# Side-chain replacements in a nanobody designed against the GlcT PRD domain

The target is the PRD domain of protein GlcT from Staphylococcus epidermidis.

Target sequence: DISVINKLINKSITIIETDLQHSIDKQTIQYQRFIRHIQFLIYRLTKGEYLEAQENFISMIKTMYPRSFNTAYKILKMIQREFSVYVYEAEIVYLTLHINHFEVQISSE

Starting nanobody (VHH), numbered sequentially along the chain: EVQLLESGGGEVQPGGSLRLSCAASGFTVSNYYMSWYRQAPGKQREWVSVIMPSGKTHYAESVKGRFTISRDNAKNTLYLQMSSLRAEDTAVYYCVRIRIYLEDGEWFIIDYWGQGTLVTVKP

Structure prediction before any mutation:
């Protein structure tokens, strides 16, 4: 169980770094917040819990942050395959925001 | 107290134009993500357009090229200029304020909705 969580975190980071073509600075609070978010997402899935639907924001976020949205989608598909569950709704909005933060940081360096 | 008051809705012929207004009070519109959403009868609310504090705008694909979001900071008012209207644009249009907490909690929140203004495009 813990090894599965670490595997999913590592796969998520690999997806992000591959799409950004840049390593993520793991010494930032933004990285720590992202890792915590993934851990809580996985915890929610194991408990059968879901975030309140945020469908109102999906099309807006996809339009505003298309690259980060695509990366978030890849991460959610990877997690869905590993857990055999659906994880599309509100989770993609928040993952997109987290990934966009990394993209903005890298662009400003 | 935050208030959002929409106006400018009405009946219009296909191909026609309308300008929606959203008079805001209790906050400065240029400090927030301001957006228009719409809801057609029997359908879910859908995002139409957003203007960011920077002034950058984004549009849903279905309205891109036909609708223009703008604001007048001196009047603290948000606008939606609608052109080339179609029957599918018939809906109640809502002015909304969106907060984004990027530093502390990556959350999108629509924290205020206007009362809505009805736009009817005649068949």
């Amino acid at each position: 169980d813990i090894s599965v969580i670490n595997k999913l975190i590592n796969k998520s980071i690999t997806i992000i770094e591959t799409d950004l073509q840049h390593s993520i600075d793991k010494q930032t609070i933004q990285y720590q917040r992202f890792i915590r978010h993934i851990q809580f997402l996985i915890y929610r899935l194991t408990k059968g819990e879901y975030l309140e639907a945020q469908e109102n924001f999906i099309s807006m976020i996809k339009t505003m942050y298309p690259r980060s949205f695509n990366t978030a989608y890849k991460i959610l598909k990877m997690i869905q395959r590993e857990f055999s569950v659906y994880v599309y709704e509100a989770e993609i909005v928040y993952l997109t925001l987290h990934i966009n933060h990394f993209e903005v940081q890298i662009s400003s360096e | 107290e935050v208030q959002l008051l929409e106006s400018g809705g009405g009946e219009v012929q296909p191909g026609g134009s309308l300008r929606l207004s959203c008079a805001a009070s209790g906050f400065t519109v240029s400090n927030y993500y301001m957006s228009w959403y719409r809801q057609a009868p029997g359908k879910q609310r859908e995002w139409v357009s957003v203007i960011m504090p920077s002034g950058k705008t984004h549009y849903a694909e279905s309205v891109k090229g036909r609708f223009t979001i703008s604001r007048d900071n001196a009047k603290n008012t948000l606008y939606l200029q609608m052109s080339s209207l179609r029957a599918e644009d018939t809906a109640v249009y809502y002015c909304v304020r969106i907060r984004i907490y990027l530093e502390d909690g990556e959350w999108f929140i629509i924290d205020y909705w206007g009362q809505g203004t009805l736009v009817t495009v005649k068949p």

All structures and changes in binding described here are computational predictions, not measurements.

## M52E and D104N

The M52E/D104N mutant scores level with the starting design, which remains the baseline. In CDR2, Glu52 lies against target Met64, as methionine did. In CDR3, Asp104 had no stable partner, whereas Asn104 hydrogen-bonds to target Arg36 and touches target Phe40, without net benefit.

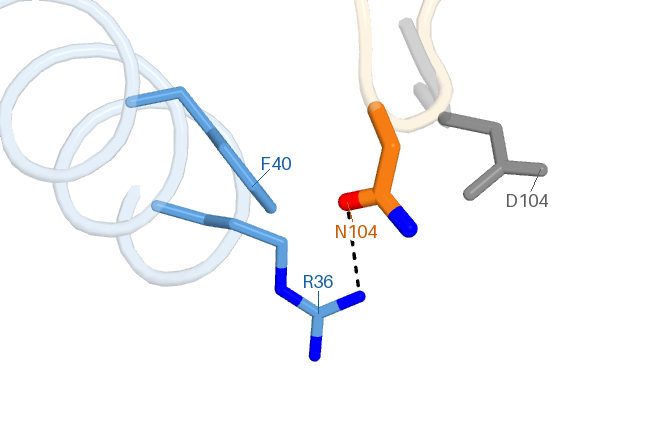
D104N beside target Arg36 and Phe40, with the old side chain gray, the new one orange and target residues blue. Each close-up shows one of several predicted models, with close polar atoms joined by dashes; only those that persist from model to model count as bonds in the text.

## H58M and E106D

Combining H58M with E106D leaves the score essentially unchanged. Met58 in CDR2 keeps the histidine's contact with target Met64 and adds target Thr63. In CDR3, Glu106 only grazed target Tyr94, while the shorter Asp106 meets target Leu97 and hydrogen-bonds to target His101. Neither replacement is kept.

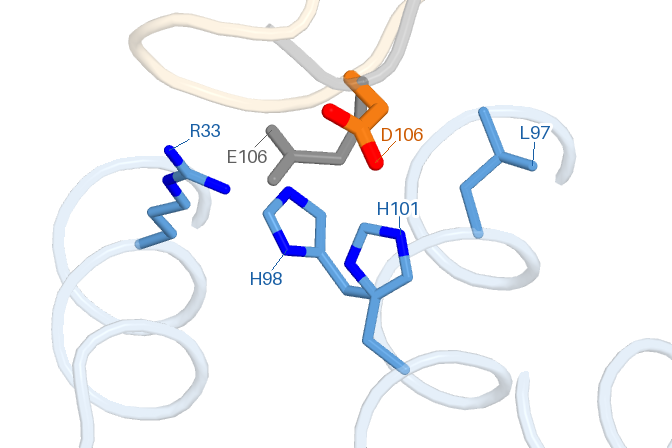
E106D with target Arg33, Leu97, His98 and His101.

## I98Y and E106Y

With I98Y and E106Y, the nanobody scores below the baseline. Tyr98 in CDR3 retains the isoleucine's packing against target Phe57 and Met60, and Tyr106 gains hydrogen bonds to target His98 and His101. These contacts do not explain the decline.

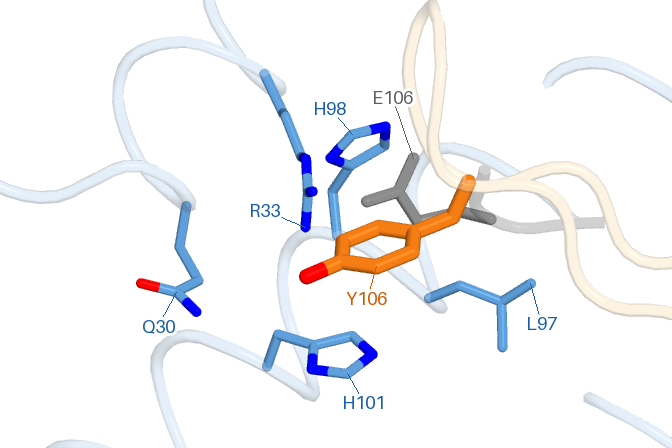
E106Y with target Gln30, Arg33, Leu97, His98 and His101.

## I98Y and I109V

The I98Y/I109V mutant scores far below the baseline. Ile98 sat against target Phe57 and Met60, and Ile109 brushed that same phenylalanine, but the mutant cannot be placed reliably on the target. A second decline involving Tyr98 suggests that its large, polar-tipped ring suits this hydrophobic site poorly.

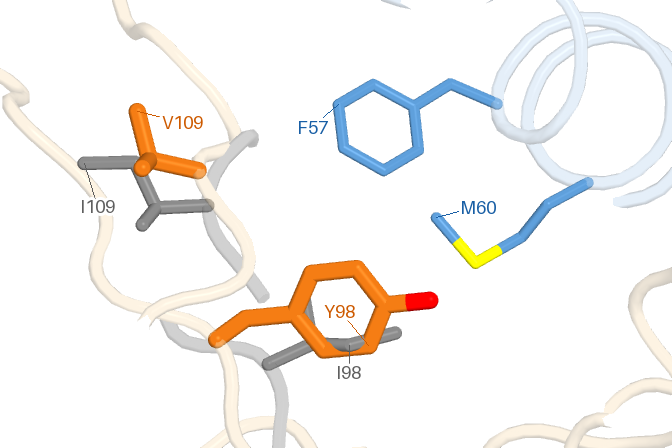
I98Y and I109V near target Phe57 and Met60.

## V50D and H58L

V50D and H58L together score far below the baseline. Val50 and His58 contacted target Met60 and Met64, respectively, and no dependable complex emerges after their replacement. Burying a charged aspartate beside methionine is a plausible cause, although Leu58 may contribute.

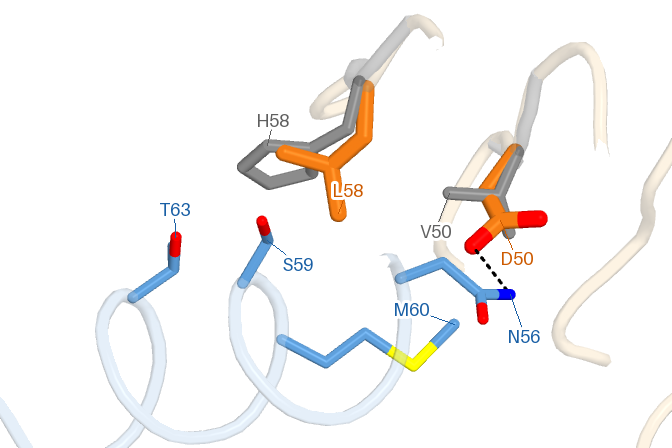
V50D and H58L with target Asn56, Ser59, Met60 and Thr63.

## E106Q and W107V

The E106Q/W107V mutant is on a par with the baseline and is not retained. Gln106 loses the glutamate's marginal contact with target Tyr94, while Val107 rests against that tyrosine as tryptophan did. The large indole therefore appears dispensable.

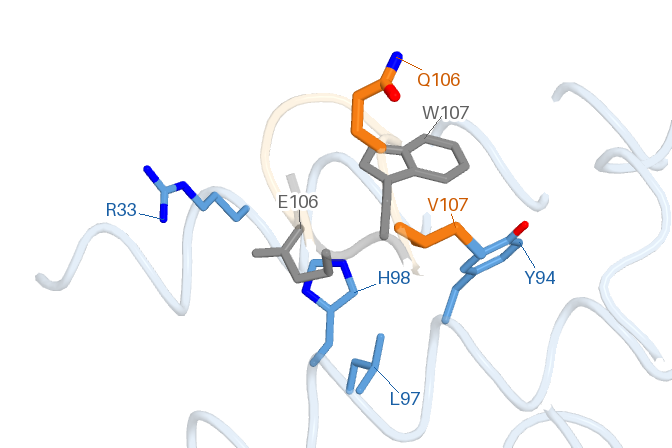
E106Q and W107V with target Arg33, Tyr94, Leu97 and His98.

## V50G and I110M

The V50G/I110M mutant scores above the baseline and takes its place. Val50 touched target Met60 and Ile110 touched target Phe57, yet neither new residue has a persistent contact. The nanobody shifts, bringing its Tyr33 onto target Met60 and its Ile100 onto target Met64 and Leu97. Meanwhile, binder Met52 leaves target Met64, and binder Ile98 and Phe108 leave target Phe57. The gain may come from this repositioning.

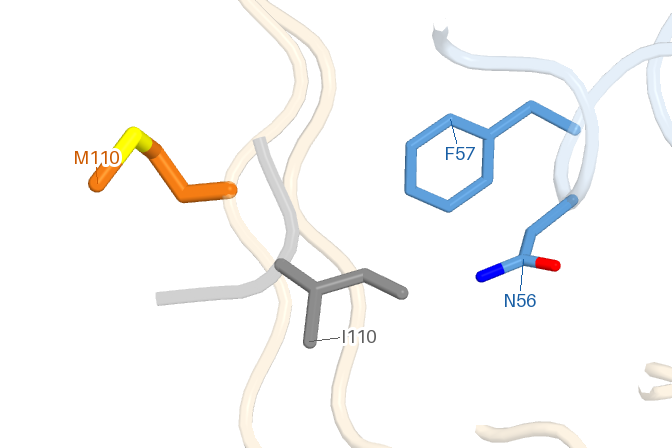
I110M near target Asn56 and Phe57.

## N31S and D111S

Adding N31S and D111S makes no appreciable difference, so the baseline stands. Position 31 in CDR1 has no lasting contact in either form. Ser111 lies against target Phe57 as aspartate did, suggesting that this contact needs no charge.

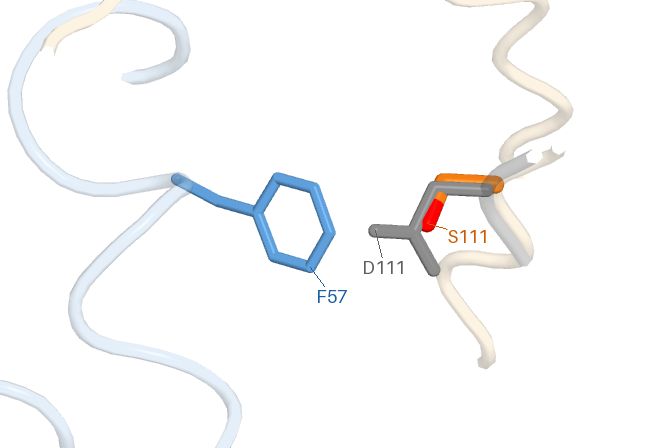
D111S beside target Phe57.

## E106D and F108R

E106D with F108R scores above the baseline, and both are carried forward. Glu106 had no regular partner, whereas Asp106 hydrogen-bonds to target His37 and His98, suitable donors for a carboxylate. Arg108, like the phenylalanine in the preceding baseline, only skims target Tyr94. The new bonds may explain the gain, but E106D brought none alongside H58M earlier, so it cannot take sole credit.

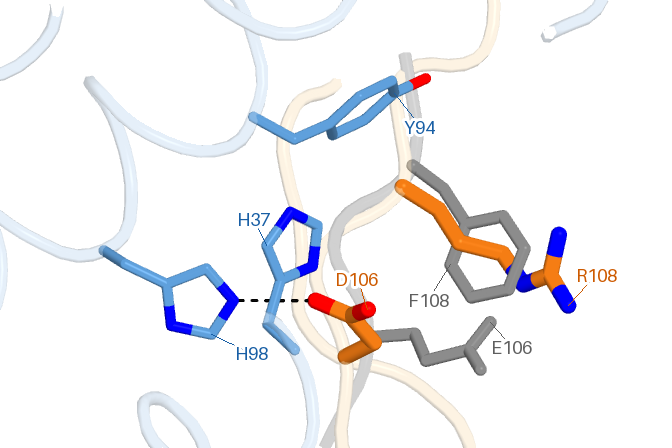
E106D and F108R with target His37, Tyr94 and His98.

## M52E and W107P

The M52E/W107P mutant roughly matches the baseline and is set aside. Unlike the disengaged Met52, Glu52 touches target Met64 and hydrogen-bonds to target Tyr65. Trp107 covered target Tyr94, Leu97, His98 and His101, while Pro107 meets target Leu51 and Tyr94 in a shifted complex. Losses, including the bond from binder Asp106 to target His37, may offset the gains.

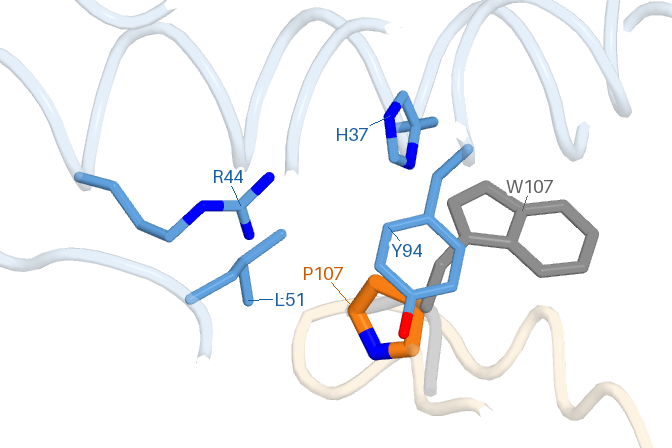
W107P with target His37, Arg44, Leu51 and Tyr94.

## G50V and W107P

Pairing G50V with W107P lifts the score above the baseline, and this mutant becomes the new baseline. Restored Val50 supplies hydrophobic packing against target Met60 and Met64 that glycine lacked. Pro107 keeps the tryptophan's contacts with target Leu97 and His98. Binder Asp106 loses its histidine bonds, but the backbones of binder Asp104 and Ile109 now hydrogen-bond to target Arg33 and Tyr94, respectively. Valine may fill a gap while proline stiffens the loop, though their contributions are not separated.

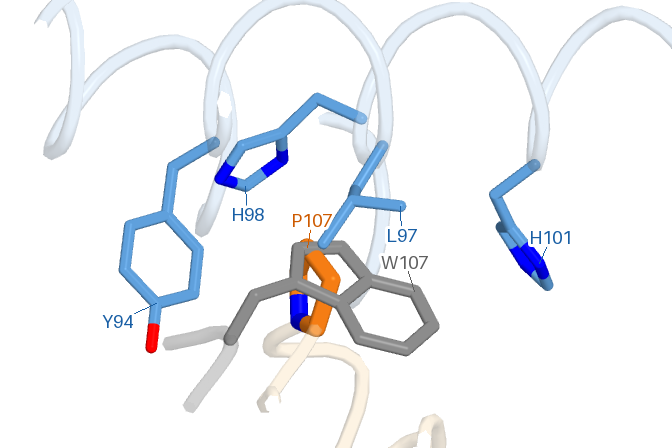
W107P with target Tyr94, Leu97, His98 and His101.

## P53I and D104N

The score holds steady with P53I and D104N, and neither is adopted. Position 53 makes no consistent contact as proline or isoleucine. Asn104 preserves the hydrogen bond to target Arg33, a backbone interaction that a similarly sized side chain would be expected to tolerate.

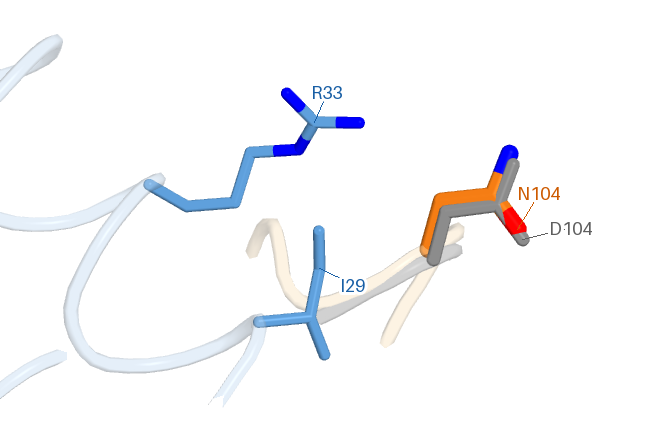
D104N near target Ile29 and Arg33.

## S35L and I98Y

The S35L/I98Y mutant falls far below the baseline. Ser35 in CDR1 lightly touched target Met60, and Ile98 packed against it. Enlarging both leaves no trustworthy model of the complex. Crowding around this methionine is a reasonable inference, consistent with the earlier Tyr98 mutants.

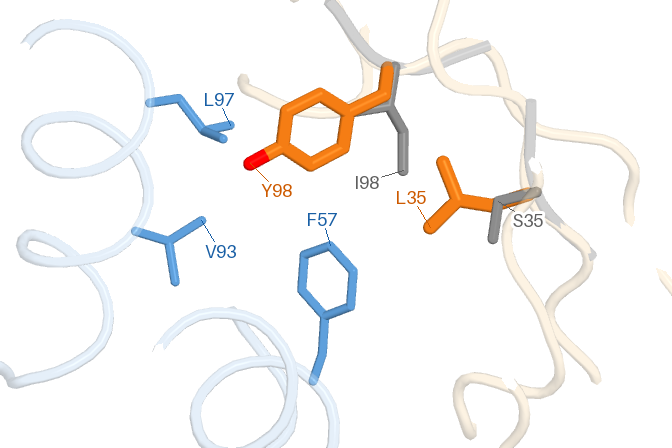
S35L and I98Y with target Phe57, Val93 and Leu97.

## L102I and D111S

L102I with D111S probably scores below the baseline. Both positions keep their partners, target His101 and Phe57, respectively. Target Arg33 exchanges binder Asp104 and Asp106 for binder Glu103, and binder His58 loses target Thr63. Because D111S was tolerated earlier, the β-branched Ile102 may be disturbing the loop.

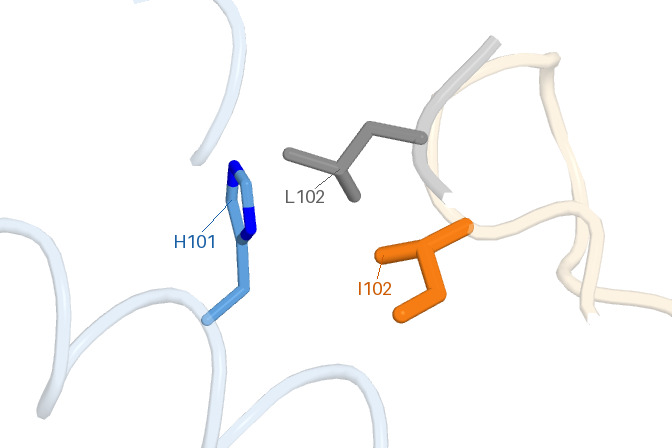
L102I beside target His101.

## D104W and P107H

The D104W/P107H mutant is likely to lie below the baseline. Trp104 trades the backbone bond to target Arg33 for packing against target Ile29 and Gln32. His107 hydrogen-bonds to target Tyr94 and His98 but lacks the proline's contact with target Leu97, which binder Ile100 also loses. The new polar contacts may not repay that lost hydrophobic packing.

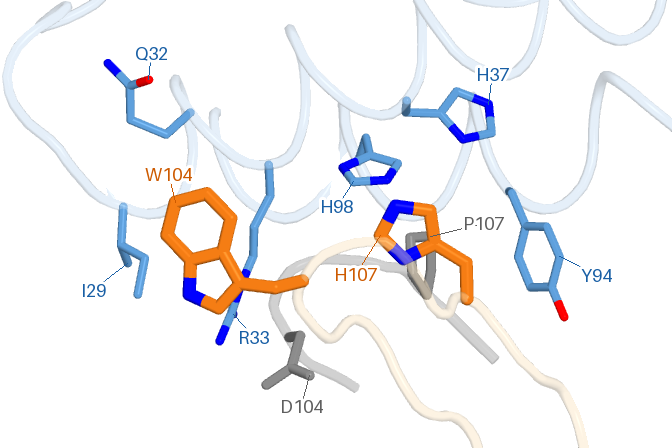
D104W and P107H with target Ile29, Gln32, Arg33, His37, Tyr94 and His98.

## I100F and G105E

I100F and G105E together score about the same as the baseline, which is retained. Phe100 keeps the isoleucine's contact with target Leu97 and also reaches target Ile61. Glu105 meets target Phe40, whereas glycine grazed target Ile29, Gln30 and Arg33. Contacts lost elsewhere, at target Arg33 and Thr63, may cancel any benefit.

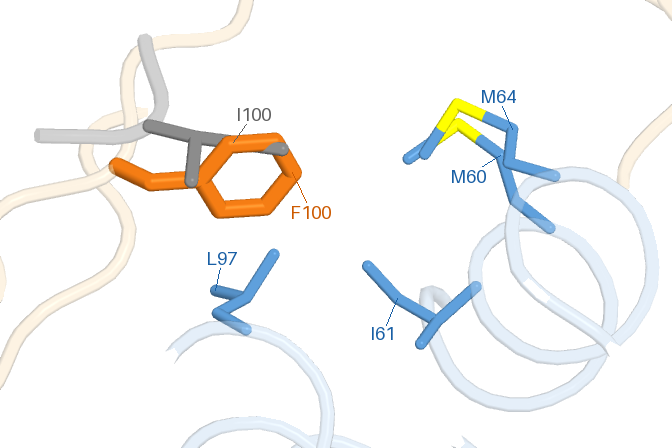
I100F with target Met60, Ile61, Met64 and Leu97.

## I109V and D111A

Introducing I109V and D111A drops the score below the baseline. Val109 keeps target Phe57 and the backbone bond to target Tyr94, but contacts target Gln54 in place of target Leu97. Ala111 still touches target Phe57. The shorter side chain at 109 may cover the hydrophobic surface less well, although an effect of Ala111 cannot be excluded.

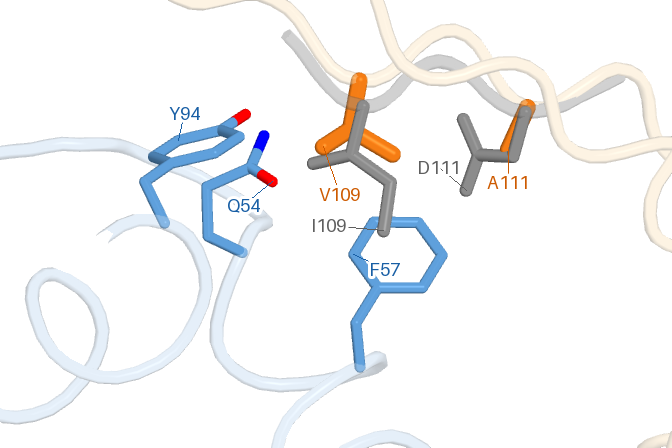
I109V and D111A with target Gln54, Phe57 and Tyr94.

## D104Y and R108M

The D104Y/R108M mutant probably falls below the baseline. Tyr104 loses the backbone bond to target Arg33 and only brushes that residue and target Arg36. Met108 gives up the arginine's faint contact with target Tyr94. Neighboring loop residues take over bonding to target Arg33, but binder Pro107 leaves target Leu97, suggesting a less favorable loop arrangement.

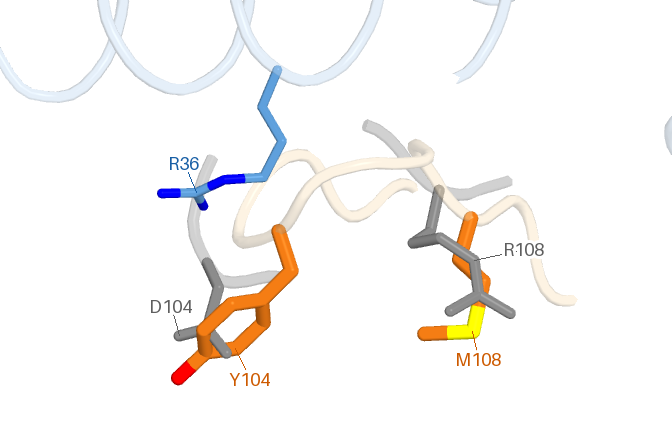
D104Y and R108M with target Arg36.

## M52L and D111Y

With M52L and D111Y, the score is probably below the baseline. Leu52 and Tyr111 keep their predecessors' partners, target Met64 and Phe57, and binder Trp113 gains a contact with target Asn56. The contacts offer no clear reason for a decline.

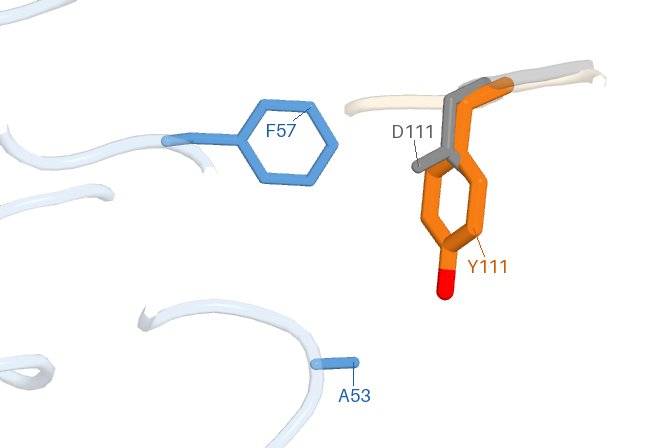
D111Y near target Ala53 and Phe57.

## The design with E106D, W107P, F108R and I110M

The best design is the baseline established by G50V/W107P. It scores far above the starting nanobody, and its interface is predicted with confidence. With position 50 back to valine, it differs from the start only in CDR3, by E106D, W107P, F108R and I110M.

Final sequence: EVQLLESGGGEVQPGGSLRLSCAASGFTVSNYYMSWYRQAPGKQREWVSVIMPSGKTHYAESVKGRFTISRDNAKNTLYLQMSSLRAEDTAVYYCVRIRIYLEDGDPRIMDYWGQGTLVTVKP

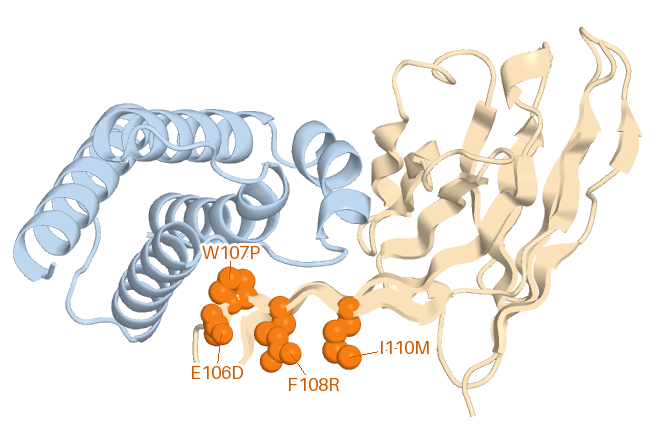
The final complex, with the target pale blue, the binder pale orange and side chains that differ from the start as orange spheres.

## What the predictions favor

The predictions favor hydrophobic coverage of the target helix bearing Phe57, Met60 and Met64. On the binder, aliphatic Val50 and Ile98 provide this alongside Tyr33, Trp47, Met52 and His58. Binder Tyr33 and Tyr37 add hydrogen bonds to target Tyr65 and the backbone of target Asn56, respectively.

Against target Tyr94, Leu97, His98 and His101, the favored CDR3 presents nonpolar Ile100, Leu102, Pro107 and Ile109. Backbone hydrogen bonds from binder positions 104 and 109 tie this loop to target Arg33 and Tyr94, with a small polar aspartate or asparagine suiting position 104. Binder Asp106 rests against target Arg33, and binder Asp111 against target Phe57. Binder Arg108 and Met110 make no firm contacts, so their own value is unresolved.

Because the replacements come in pairs, individual effects remain inferences. The predictions argue most consistently against tyrosine at binder position 98. More tentatively, they disfavor aspartate at 50, bulky aromatics at 104, and shortening 109 and 111 together. Extra hydrogen bonds alone do not reliably improve predicted binding.